# Mutating a nanobody against ribonuclease P subunit p20

The target is human ribonuclease P protein subunit p20.

Target sequence: MAENREPRGAVEAELDPVEYTLRKRLPSRLPRRPNDIYVNMKTDFKAQLARCQKLLDGGARGQNACSEIYIHGLGLAINRAINIALQLQAGSFGSLQVAANTSTVELVDELEPETDTREPLTRIRNNSAIHIRVFRVTPK

Starting nanobody, numbered sequentially along the chain: EVQLVESGGGLVQPGGSLTLSCAASGFIDSWTSDAWYRQAPGKKRELVAGVNMGGRKLYMDSVKGRFTISRDNAKNSVYLQMNSLRAEDTAVYYCAAPGLGSYDGPIRYWGQGTLVTVSS

Computed backbone of the complex, before any changes:
Amino acid sequence: MAENREPRGAVEAELDPVEYTLRKRLPSRLPRRPNDIYVNMKTDFKAQLARCQKLLDGGARGQNACSEIYIHGLGLAINRAINIALQLQAGSFGSLQVAANTSTVELVDELEPETDTREPLTRIRNNSAIHIRVFRVTPK
Amino acid sequence: EVQLVESGGGLVQPGGSLTLSCAASGFIDSWTSDAWYRQAPGKKRELVAGVNMGGRKLYMDSVKGRFTISRDNAKNSVYLQMNSLRAEDTAVYYCAAPGLGSYDGPIRYWGQGTLVTVSS
Repeated sequence: MAENREPRGAVEAELDPVEYTLRKRLPSRLPRRPNDIYVNMKTDFKAQLARCQKLLDGGARGQNACSEIYIHGLGLAINRAINIALQLQAGSFGSLQVAANTSTVELVDELEPETDTREPLTRIRNNSAIHIRVFRVTPK
Repeated sequence: EVQLVESGGGLVQPGGSLTLSCAASGFIDSWTSDAWYRQAPGKKRELVAGVNMGGRKLYMDSVKGRFTISRDNAKNSVYLQMNSLRAEDTAVYYCAAPGLGSYDGPIRYWGQGTLVTVSS
């Protein structure tokens, strides 16, 4: 089955910002399970770390604890994703391990014209991503 | 910067009890993990007990049921209650905490240690 798709109106070059407004879209192929955490640079680091820890620990009696989570970082968020995973591992005293994979994701930007006389444009760019599995093991 | 100071070590008879304290000075976030390690003469340092930022606790098998780790965030302190002490528990006990830097990854701070001797 052929995978070749060309977005209509795709543009790789910079556009005149006076004529267009950028609207970003997230890639549709990214995992969206309850144990998938997408790291961003706007949210407080300790808050994101605490959310990941809470998923792994579960409730007060351990109910609904995840045996594994996946931490995803795109572009600028990659280093933060790594640091979150490493801090979870370091604070786990051998009970958590990490496994990382990388990928390239296509980001699709919609450029809305400032006037009705122009059609919307689609800009395609690639971005690096990391996907870090943090999972429970028996410490030695 | 952050300093960790252990106290509470001493000489105790087999079957006795001892409470170790670790006081932190400097900024310590209540979400950081804390641990106790020990090192007997001529042996490698080993993890004894830990508590993660969410409050979940971990113990090495040989101390389960005898030792209890606890944390008092208001006093920036972590404790190790040691009961039913045995001769093999004789060691220098160290507290450890992760570093504060979020972007540079974890850095572990260590105290200078407190000696626990279990002998008749």

All structures and outcomes here are computed predictions, with no experimental measurement behind them.

## 1. What does R56->Q + S102->N do?

This mutant comes out far behind the starting design in the prediction. In that parent, binder R56 in CDR2 hydrogen-bonds to the backbone of target D57, and the backbone of binder S102 in CDR3 bonds to target N83. The mutant cannot be placed reliably on the target, and the loss cannot be assigned to either mutation alone.

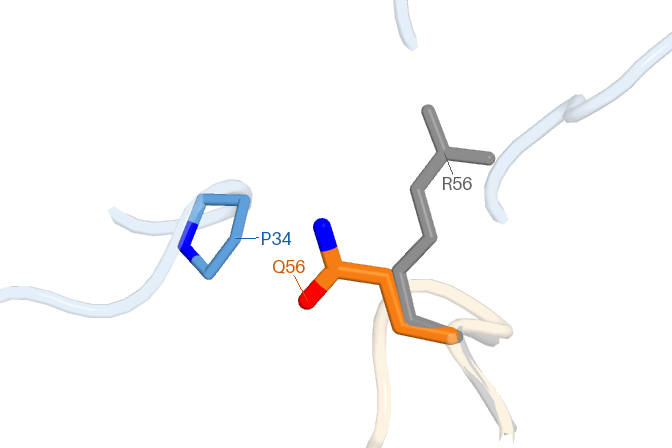
R56->Q near target P34, with the old side chain in gray, the new one in orange and the target in blue. Throughout, dashed lines are the polar contacts of just the one model drawn; some don't hold up in repeat predictions, and the text doesn't count them.

## 2. What about R56->G alone?

By the model, R56->G is far less likely to bind, and no convincing binding position emerges. Glycine removes the side chain that reached target D57 and makes the backbone more flexible, either of which could unsettle CDR2.

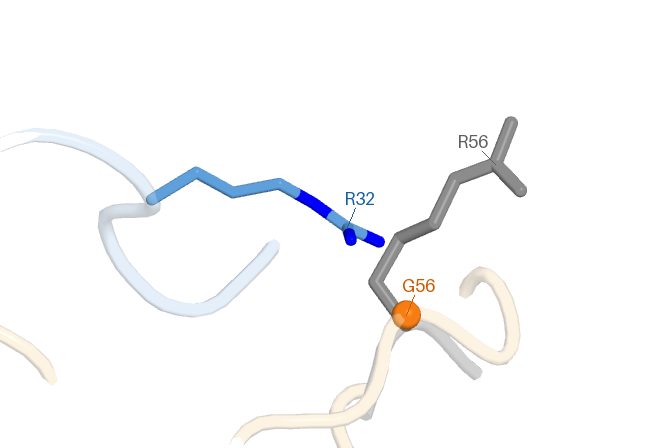
R56->G near target R32, with the parent overlaid on the new pose.

## 3. How does R56->G + S102->D fare?

The pair also lands far behind in the prediction. The arginine's bond to target D57 is gone, and the binder's placement is again uncertain. Since R56->G does this by itself, we learn little about the aspartate. The starting design remains the parent.

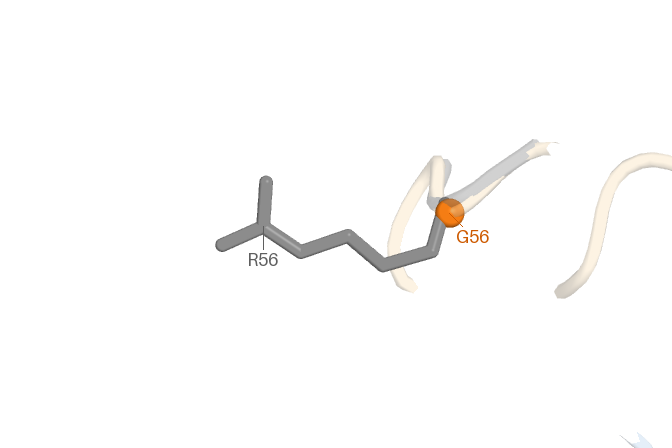
R56->G, with no target residue close enough to draw.

## 4. What happens with S102->D + D104->P?

This mutant comes out ahead in the prediction and becomes the parent. In CDR3, position 102 trades its backbone bond to target N83 for a glancing contact with target L86. Binder D104 only grazed N83, whereas P104 rests against target Q89.

The whole binder shifts, bringing its I107 onto target F93 and taking its L58 away. Proline restricts the backbone and may hold CDR3 in a useful shape, but neither mutation is isolated here.

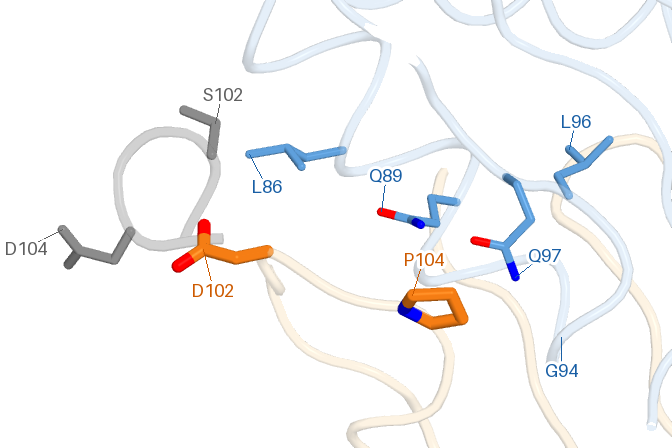
S102->D + D104->P with target L86, Q89, G94, L96 and Q97.

## 5. Does S30->D change anything?

S30->D edges slightly ahead in the prediction and is carried forward. The CDR1 serine had no steady partner, while aspartate lies against target K46 and forms a salt bridge with it. Pairing opposite charges plausibly explains the small gain. Meanwhile, binder S33 loses a hydrogen bond to the backbone of target G91, and binder P104 leaves target Q89.

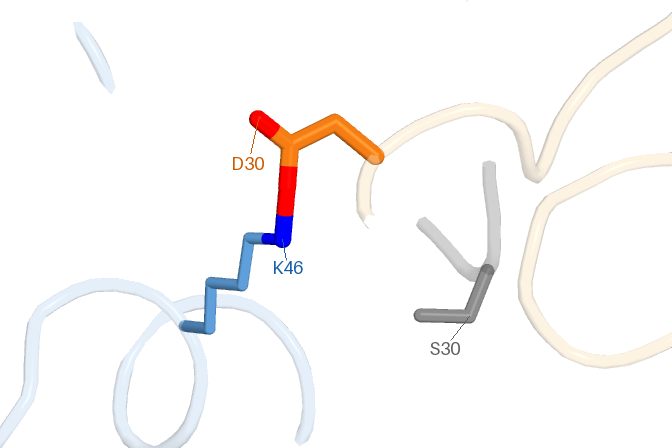
S30->D beside target K46.

## 6. What comes of L100->I?

L100->I finishes about level with the parent in the prediction and is not kept. Neither side chain makes lasting contact from this CDR3 position in these structures, so a swap between similar hydrophobic residues may have little to act on. Binder R56 comes against target R136, with no evident benefit.

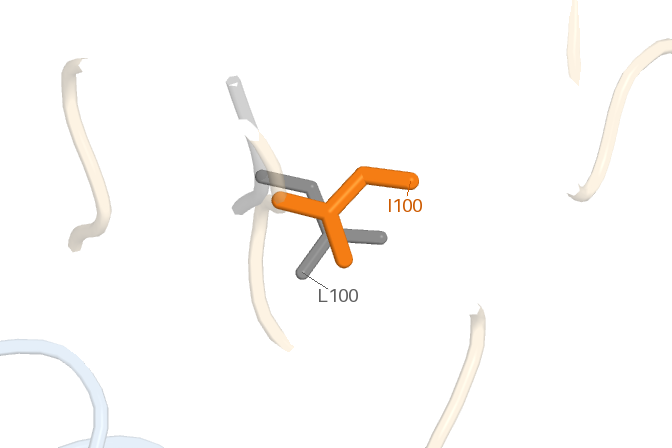
L100->I, with no target residue near enough to show.

## 7. Where does N52->T + I107->R land?

By the model, the pair is about as likely to bind as the parent, which stays. In CDR2, threonine preserves the asparagine's hydrogen bond to target D57. In CDR3, I107 leaned on target F93, but R107 finds no steady partner.

Other changes may cancel out. Target D57 gains a backbone hydrogen bond from binder G54 and a salt bridge with binder R56. However, binder D30 loses its salt bridge, and binder M53 leaves target L49 and Q53.

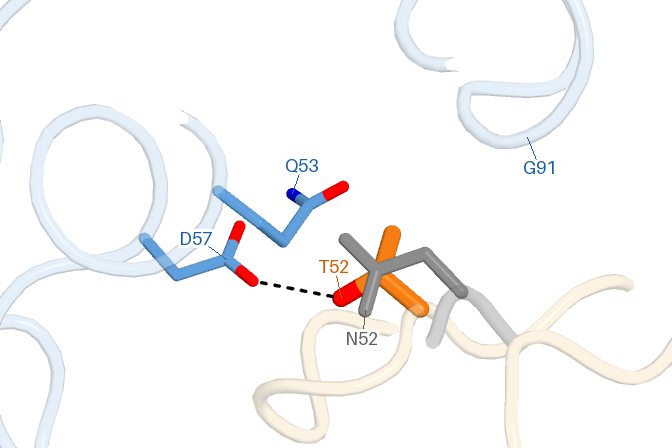
N52->T with target Q53, D57 and G91.

## 8. And I107->R by itself?

Alone, I107->R falls behind in the prediction. The hydrophobic contact with target F93 disappears again, as does the bridge from binder D30 to target K46, although binder D29 and W31 move against that lysine. A charged side chain probably suits this spot less well than isoleucine. In the previous mutant, the extra bonds to target D57 may have covered the cost.

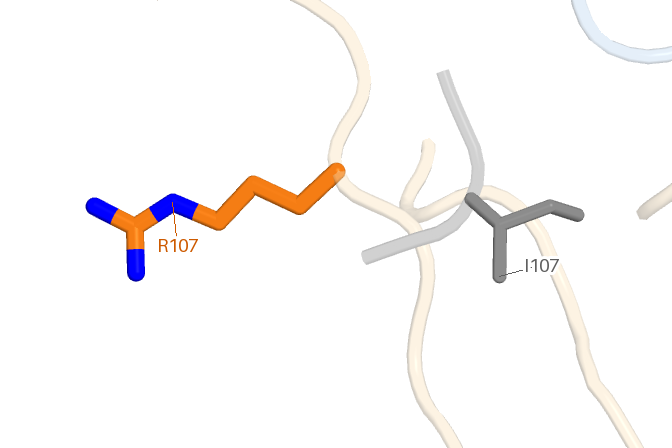
I107->R, with no target residue within drawing distance.

## 9. And N52->T by itself?

N52->T roughly ties with the parent in the prediction and is set aside. The hydrogen bond to target D57 survives, suggesting that one small polar side chain can substitute for another here. Binder M53 trades target Q53 for K46. Binder D30 loses its salt bridge without an overall penalty, so that bridge appears dispensable.

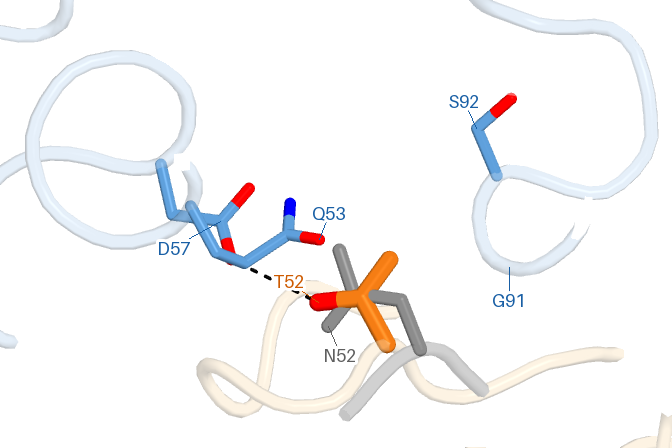
N52->T among target Q53, D57, G91 and S92.

## 10. What does N52->T + R56->G bring?

This combination is much less likely to bind, by the model. Binder T52 still bonds to target D57, as does the backbone of G56. But the arginine side chain that lay against D57 is gone, and binder M53 loses target A50 and Q53.

In the parent, R56 sits near the like-charged target R136, so removing it might look helpful. With N52->T neutral alone, the result suggests that the arginine's packing, or a backbone stiffer than glycine's, outweighs any repulsion.

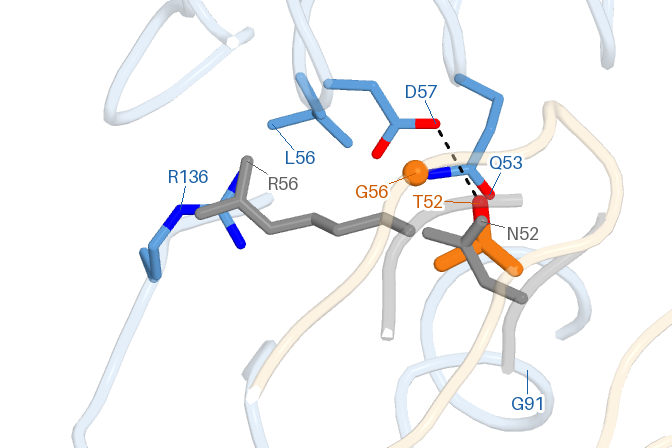
N52->T + R56->G with target Q53, L56, D57, G91 and R136.

## 11. How does N52->Q + G54->K turn out?

The prediction puts this mutant far behind, with no dependable placement on the target. In the parent, binder N52 bonds to target D57, while binder G54 skims target Q53 and D57. Both mutations add bulk and may crowd or reshape the CDR2 turn, though their effects cannot be separated.

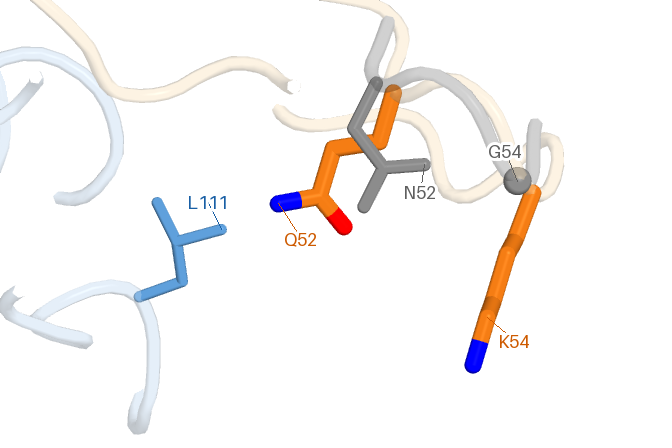
N52->Q + G54->K with target L111, the parent overlaid on the new pose.

## 12. What follows from W31->F + R108->W?

The mutant is more likely to bind, by the model, and becomes the parent. Position 31 in CDR1 has no steady target contact before or after. R108 in CDR3 also had none in the parent, but W108 settles against target A90 and F93, and binder P106 gains target L86 and A90.

A broad aromatic ring suits this nonpolar surface. That makes W108 a plausible explanation, although a contribution from F31 cannot be excluded.

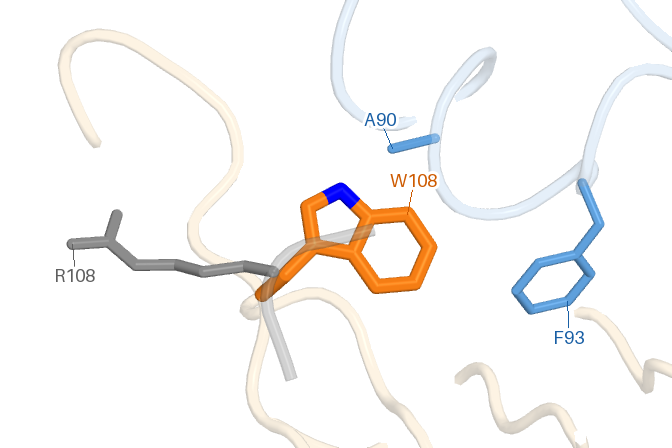
R108->W beside target A90 and F93.

## 13. What does N52->T do in this parent?

This time N52->T comes out behind in the prediction. Its hydrogen bond to target D57 persists, but binder R56 no longer lies against D57, and binder M53 leaves target A50. New contacts from binder D29 and F31 to target K46 apparently do not compensate. A mutation that is neutral in one parent can carry a cost in another.

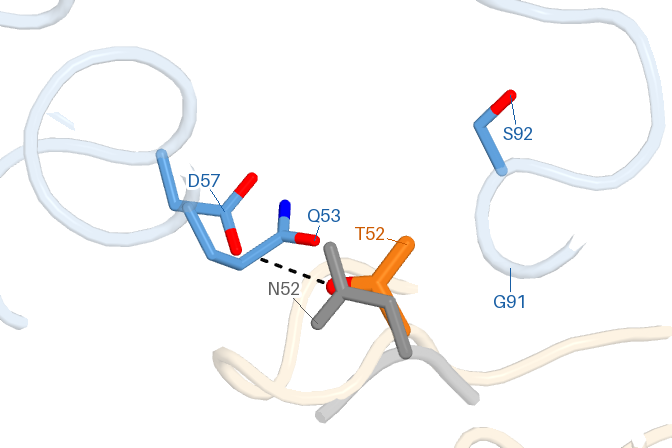
N52->T with target Q53, D57, G91 and S92.

## 14. How about L58->V + Y103->R?

The prediction is essentially unchanged, and the parent stays. At binder position 58 in CDR2, valine keeps leucine's contact with target F93. In CDR3, Y103 only brushed target N83, while R103 bonds to it through its backbone. Salt bridges also appear from binder D29 to target K46 and from binder D61 to target K140, so added contacts need not mean a better design.

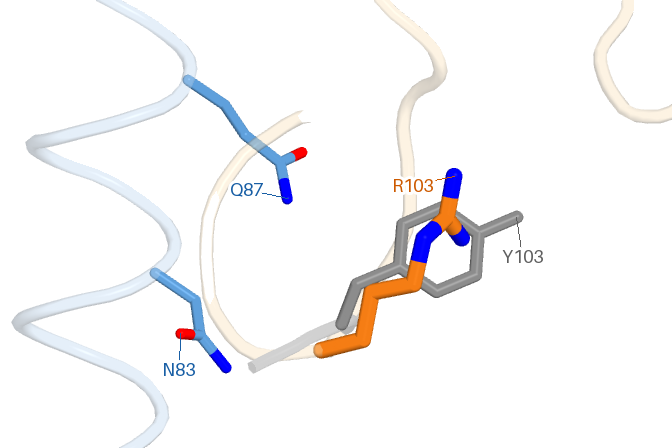
Y103->R near target N83 and Q87.

## 15. What is the effect of M53->I?

M53->I leaves the nanobody less likely to bind, by the model. Both side chains sit against target L49, A50 and Q53, so the local contacts do not explain the drop. Farther away, CDR1 gains contact with target K46, but binder S33 and W108 lose target F93, and binder P106 loses target A90. Branched isoleucine may seat the binder differently from flexible methionine.

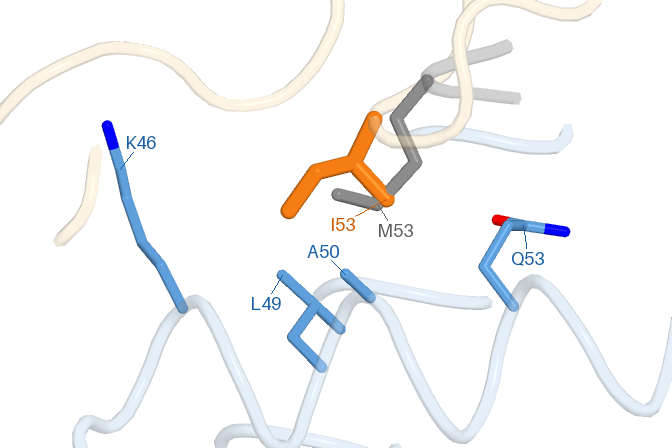
M53->I with target K46, L49, A50 and Q53.

## What does p20 want from a binder?

The best design is mutant 12, which carries S30->D + W31->F + S102->D + D104->P + R108->W. It comes out far ahead of the start in the prediction, with moderate confidence in the modelled interface.

Final sequence: EVQLVESGGGLVQPGGSLTLSCAASGFIDDFTSDAWYRQAPGKKRELVAGVNMGGRKLYMDSVKGRFTISRDNAKNSVYLQMNSLRAEDTAVYYCAAPGLGDYPGPIWYWGQGTLVTVSS

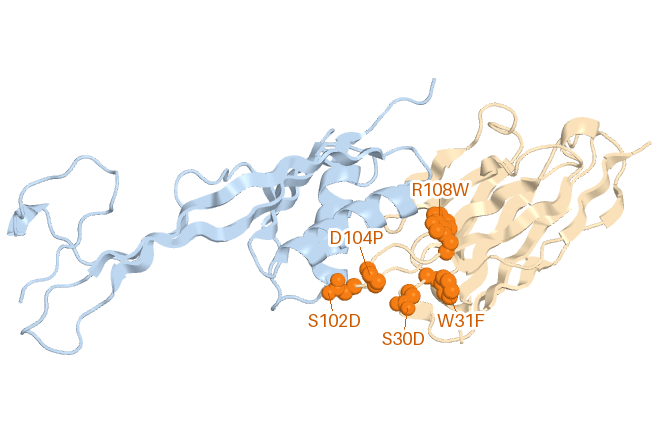
The final complex, with the target in pale blue, the binder in pale orange and the mutated side chains as orange spheres.

The predictions favor nonpolar cover for target L86, A90 and F93. Binder P98, P106 and W108 meet A90, with P106 also reaching L86, while binder S33, A35, L47, L58 and W108 surround F93. An aromatic side chain fits at binder position 108, and a smaller hydrophobic one appears tolerated at 58.

Along the target helix from L49 to D57, they favor the original CDR2: asparagine at 52 to hydrogen-bond with D57, methionine at 53 against L49, A50 and Q53, and arginine at 56 alongside D57. Acidic side chains suit the nearby positive charges, with binder D30 pairing with target K46 and binder D102 with target R80. The gain from D30 is slight, and that from D102 is never isolated.

Above all, the predictions argue against replacing binder R56, since every mutant lacking it falls far behind. They also disfavor enlarging positions 52 and 54 together, isoleucine at 53 and, depending on the surrounding sequence, threonine at 52 or arginine at 107.